# A minibinder against a bacterial DUF4280 protein

The binder covers a surface made of three loop segments of the target, a bacterial DUF4280 domain-containing protein. Met30 to Asp35 runs from greasy side chains to acidic ones, Thr94 to Asn99 mixes hydrophobic and polar groups, and Ser125 to Tyr129 ends the chain.

Target: MGYLVCDGATISCAGSVGQSSCSLTVLNAMITSDDNAQATIMDYVPYMNVASFGQCNLSSNPMVAAATAAALGVHTPVTCVPMTVSPWIVGSPTITVNNLPALTDDSTLMCTWGGSISVDDAGQSVVEY

The 63-residue starting binder meets this surface with its first strand and first helix: SPPPVHLRIRYNAKRKPKIVVMLRKLGEQNNWDPEEVERQIRELMALPDVKDGEASFVFTARQ

All structures and effects here come from computation, with none measured by experiment. Each variant is compared with the parent, the best design up to that point.

## The helix and the target's loops

We begin with p.Arg15Tyr. The binder's Arg15 forms a salt bridge with target Asp34 and rests against Val126. Against the parent, predicted binding is much weaker. No reliable binding arrangement emerges, plausibly because neutral tyrosine cannot replace the charge pair.

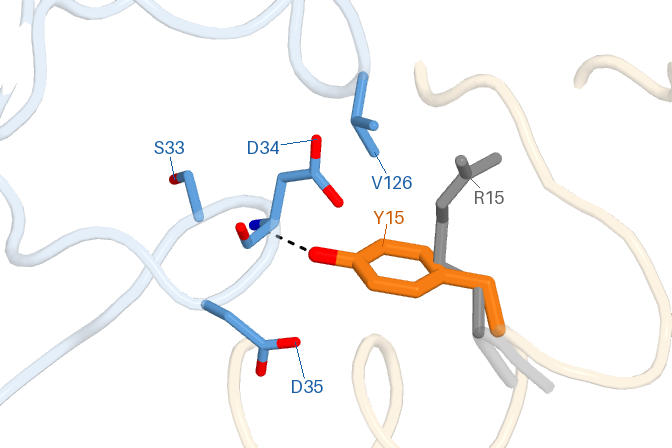
The p.Arg15Tyr site, with the old side chain gray, the new one orange, and target Ser33, Asp34, Asp35 and Val126 blue. These views use one predicted model apiece and draw its polar contacts as dashes; some don't hold up in repeat predictions, and the text doesn't count them.

Next, p.Asn30Ser shortens a binder residue that hydrogen-bonds to target Thr96, including its backbone. Predicted binding moves upward. Serine keeps just the backbone bond, while binder Gln29 gains contact with target Met30, so a smaller side chain may let the helix settle more closely. This variant becomes the parent.

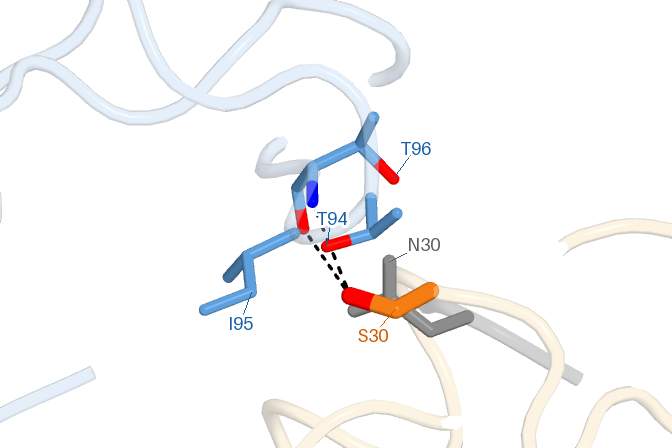
The p.Asn30Ser edit beside target Thr94, Ile95 and Thr96.

The edit p.Lys25Gln replaces a lysine that hydrogen-bonds to the backbone of target Met30 and leans on Ile31. Scoring suggests essentially unchanged binding. Glutamine keeps the Ile31 contact without the hydrogen bond, which therefore seems dispensable. The parent retains lysine.

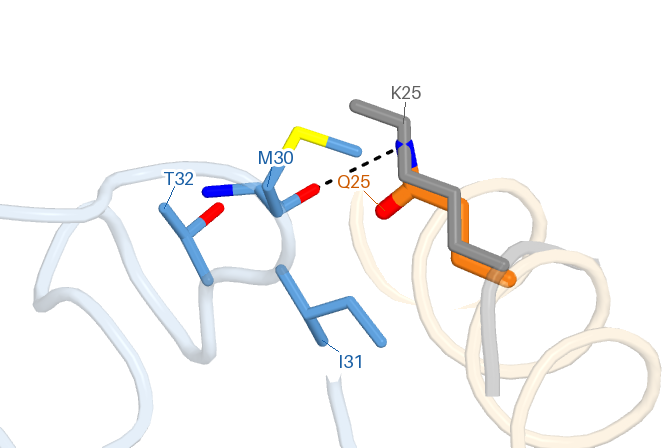
The p.Lys25Gln edit beside target Met30, Ile31 and Thr32.

With p.Ser30Asp we return to the serine bonded to the backbone of target Thr96. The predicted affinity is severely compromised, and the complex cannot be modelled with confidence. Asparagine and serine can both donate a hydrogen bond. Aspartate normally cannot, and its charge may be costly beside a backbone carbonyl.

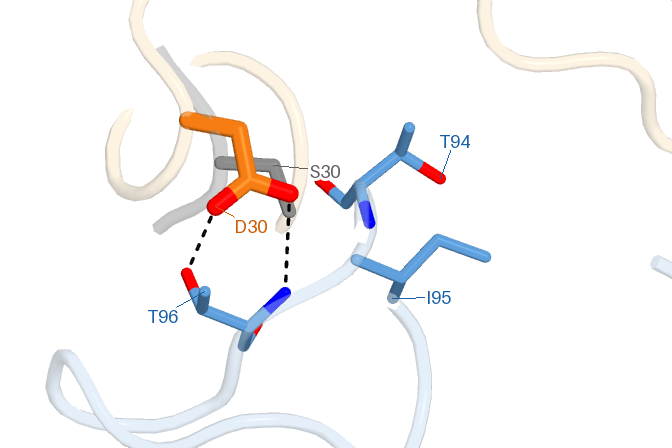
The p.Ser30Asp edit beside target Thr94, Ile95 and Thr96.

## The first strand and the Thr94–Ile95 patch

Binder Arg8, altered by p.Arg8Met, holds target Glu128 through a backbone-to-backbone hydrogen bond and a salt bridge. The modelled grip loosens greatly, leaving no dependable placement. Methionine offers the same backbone groups, so the missing charge is the likelier cause.

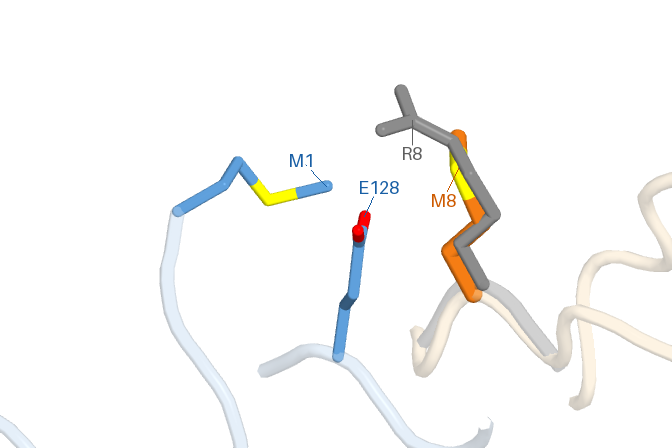
The p.Arg8Met edit with target Met1 and Glu128.

One position earlier, p.Leu7Met replaces the leucine lying against target Tyr129. Predicted binding is far weaker than the parent's, and the binder's position becomes uncertain. Both residues are hydrophobic, which suggests that leucine's shape matters.

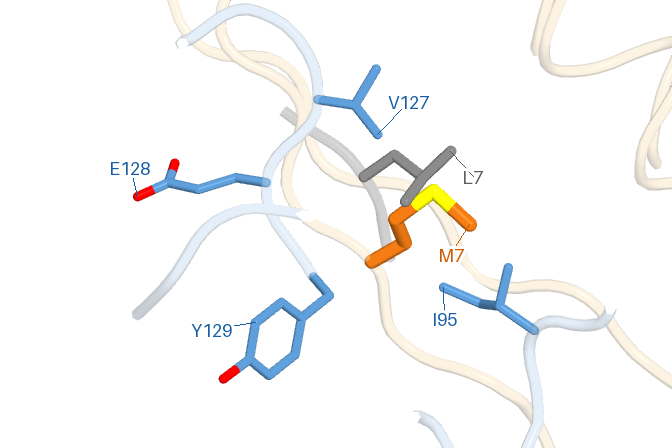
The p.Leu7Met edit among target Ile95, Val127, Glu128 and Tyr129.

The edit p.Ile9Trp enlarges the binder residue that contacts target Val127. Predicted binding heads sharply downward. Tryptophan touches both Val126 and Val127, but binder Met22 leaves Val127 and picks up Ile31, and binder Glu54 comes near the like charge of target Glu128. The large ring probably disturbs the surrounding fit, so extra contact need not help.

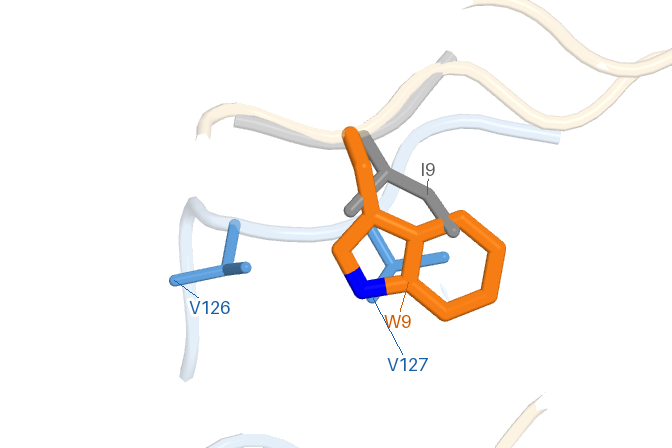
The p.Ile9Trp edit with target Val126 and Val127.

In the loop after the binder's helix, p.Trp32Tyr changes a residue that only grazes target Thr94 and Ile95. Scoring suggests much poorer binding, with no trustworthy complex. Such light contacts hardly explain this; the tryptophan may support the binder's own fold.

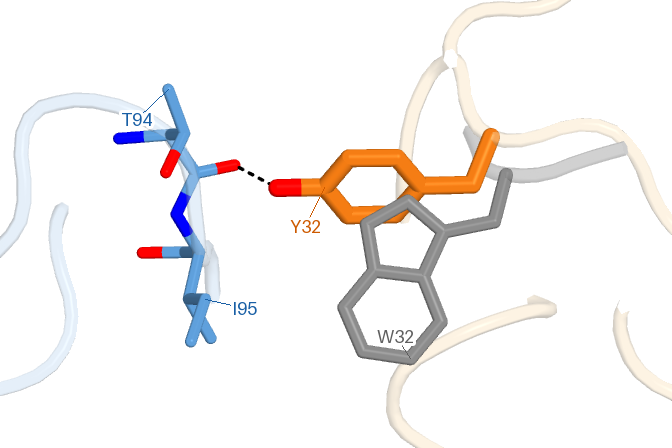
The p.Trp32Tyr edit near target Thr94 and Ile95.

Back on the strand, p.Arg8Gln again replaces the partner of target Glu128. The expected affinity is badly compromised, and no convincing arrangement appears. Neither polar glutamine nor greasy methionine stands in for arginine, strengthening the case for a positive charge.

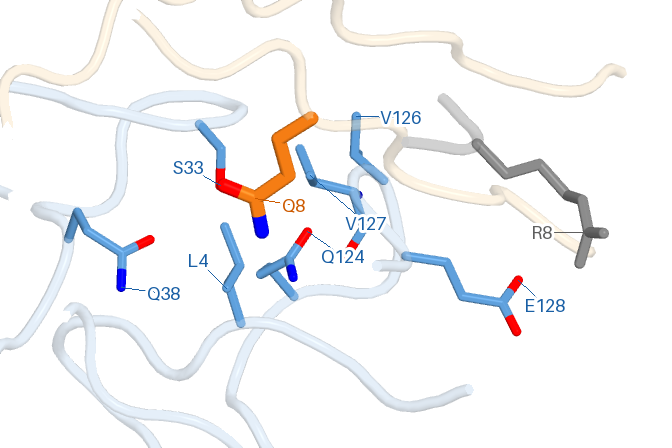
The p.Arg8Gln variant laid onto the earlier design's pose, with target residues including Val126, Val127 and Glu128.

The binder is next altered by p.Ile9Glu, at the isoleucine touching target Val127. Its predicted hold slackens drastically, and its placement is unresolved. A carboxylate likely suits these nonpolar surroundings poorly. Taken with the tryptophan result, this points to a hydrophobic residue of moderate size.

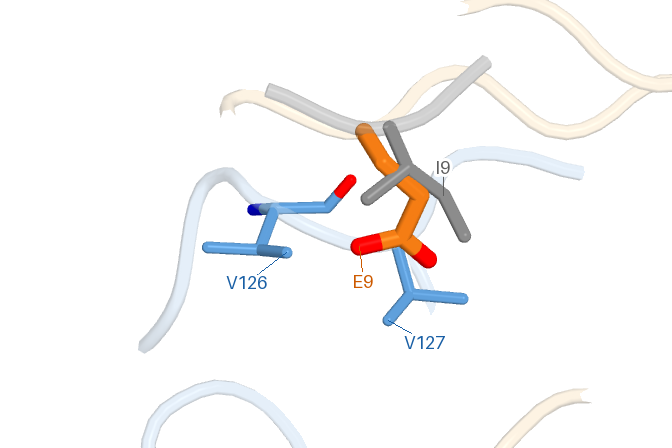
The p.Ile9Glu edit with target Val126 and Val127.

The edit p.Leu7Ile swaps the leucine against target Tyr129 for its isomer. Relative to the parent, computed binding is much weaker, without a credible complex. Isoleucine branches nearer the backbone and methionine is unbranched, so both results fit a need for leucine's particular shape.

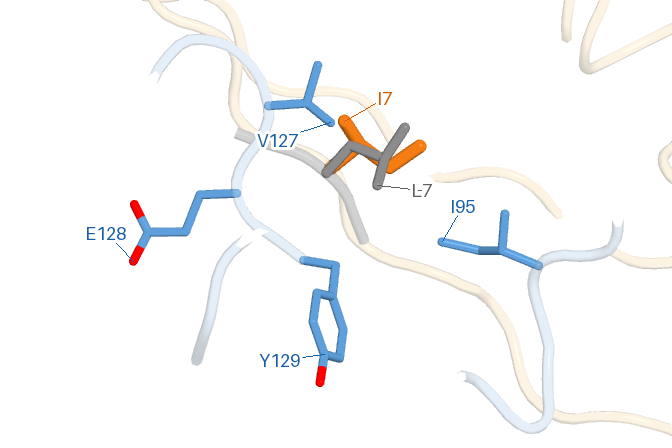
The p.Leu7Ile variant laid onto the earlier design's pose, among target Ile95, Val127, Glu128 and Tyr129.

Binder Arg10, changed by p.Arg10Ser, pairs its backbone with that of target Val126. The predicted trend is steeply downward, and the model settles on no firm arrangement. Serine could make the same bond, so the contacts leave this unexplained; perhaps the longer side chain steadies the strand.

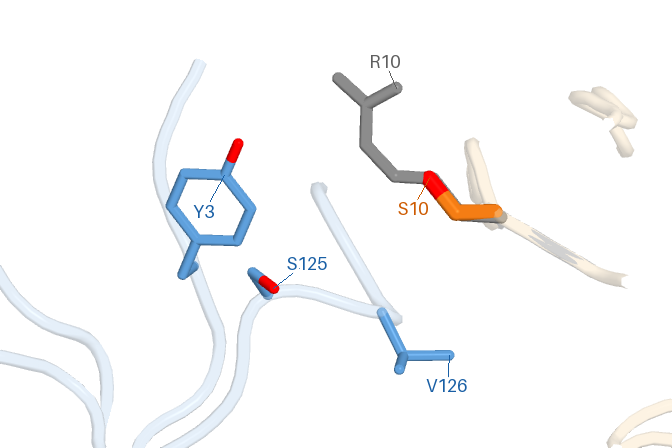
The p.Arg10Ser variant laid onto the earlier design's pose, with target Tyr3, Ser125 and Val126.

## The binder's second strand and nearby loops

The edit p.Thr60His falls in a binder loop, where threonine has no lasting contact with the target. Scoring suggests better binding. Histidine makes no steady contact either, and binder Gln29 loses touch with target Val97, so the contacts do not account for the gain. The edit is carried forward.

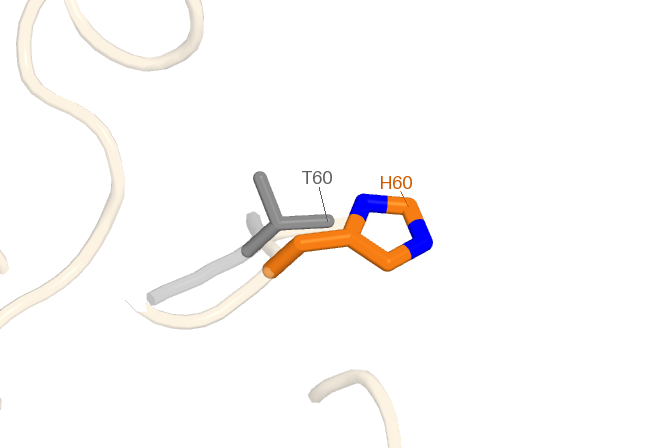
The p.Thr60His edit, with no target residue close enough to draw.

Another loop edit, p.Lys51Glu, reverses the charge of a binder residue with no persistent target partner. Predicted affinity is roughly conserved. Glutamate also stays clear of the target, probably explaining the indifference, and the parent keeps lysine.

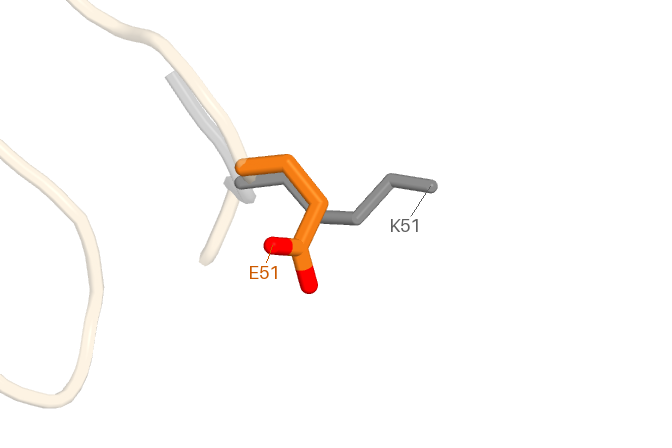
The p.Lys51Glu edit, with no target residue near enough to show.

On the second strand, p.Ser56Pro replaces a serine that also lacks steady target contact. The modelled grip tightens. Proline forms no stable contact itself, but binder Leu7 takes over from Ile9 against target Val127, and binder Gln29 loses its backbone hydrogen bond to target Thr96. Proline restricts the backbone and may reposition the first strand indirectly. This variant becomes the parent.

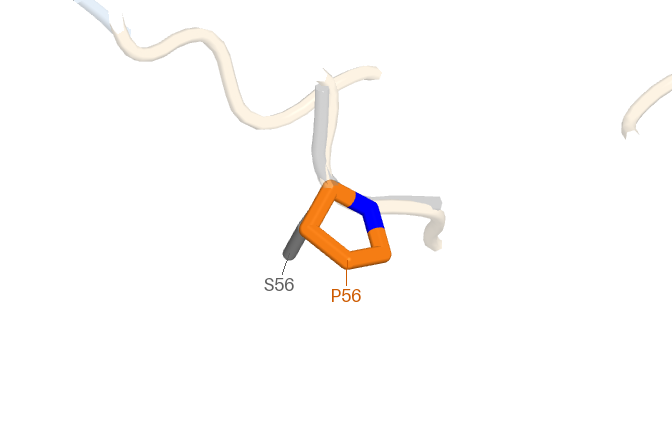
The p.Ser56Pro edit, with no target residue within drawing range.

## The helix against Ile31 and Asp35

The edit p.Leu26Trp enlarges the binder leucine resting on target Ile31. Compared with the parent, predicted binding is far weaker, and no reliable complex forms in the model. The ring is probably too bulky for the space between helix and target.

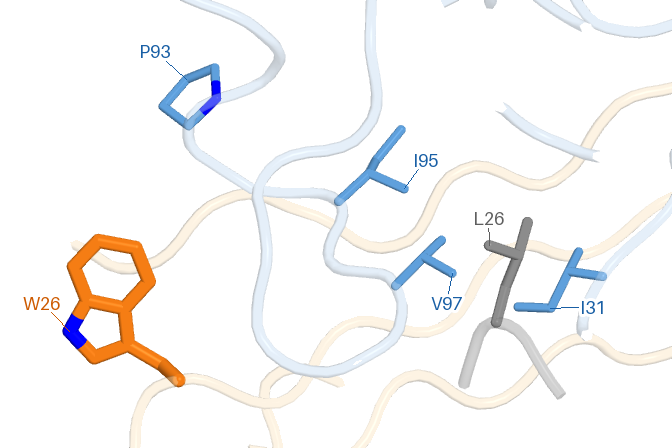
The p.Leu26Trp variant laid onto the earlier design's pose, with target Ile31, Pro93, Ile95 and Val97.

Binder Lys18, replaced in p.Lys18Asn, forms a salt bridge with target Asp35. Predicted binding goes markedly downward. Asparagine only brushes Asp35, apparently too short and lacking the charge to hold it. Binder Glu54 moves away from target Glu128, but any relief of repulsion does not compensate, and the parent stands.

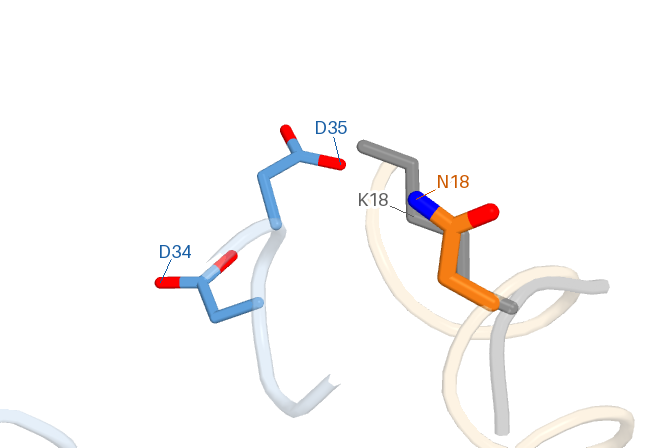
The p.Lys18Asn edit with target Asp34 and Asp35.

## What this surface asks of a binder

The best design combines p.Asn30Ser, p.Thr60His and p.Ser56Pro. It has a confidently modelled interface and is predicted to bind far better than the starting design.

Final sequence: SPPPVHLRIRYNAKRKPKIVVMLRKLGEQSNWDPEEVERQIRELMALPDVKDGEAPFVFHARQ

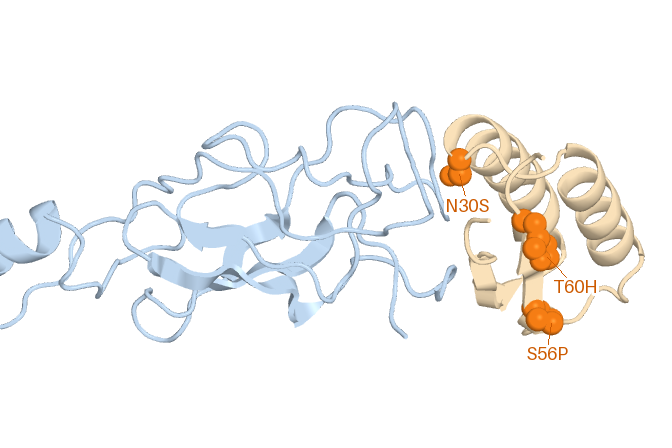
The final complex, with the target pale blue, the binder pale orange, and side chains that differ from the start as orange spheres.

The predictions favor positive side chains facing the target's acids: binder Arg8 at Glu128, Arg15 at Asp34 and Lys18 at Asp35. They also favor keeping Arg10, whose backbone joins that of Arg8 in pairing with the target's tail.

For packing, they favor binder Leu7 against target Val127 and Tyr129, and binder Leu26 against target Ile31. Ile9 and Trp32 are worth retaining despite little direct contact in the final model. At binder position 30, small, neutral serine does best against the backbone of target Thr96. Away from the interface, Pro56 and His60 appear to help indirectly, while positions 25 and 51 each tolerate the one substitution tried.

On these predictions, avoid neutralizing the three salt bridges, placing acids at binder positions 9 or 30, crowding positions 9 or 26 with tryptophan, or assuming that one hydrophobic side chain can stand in for another.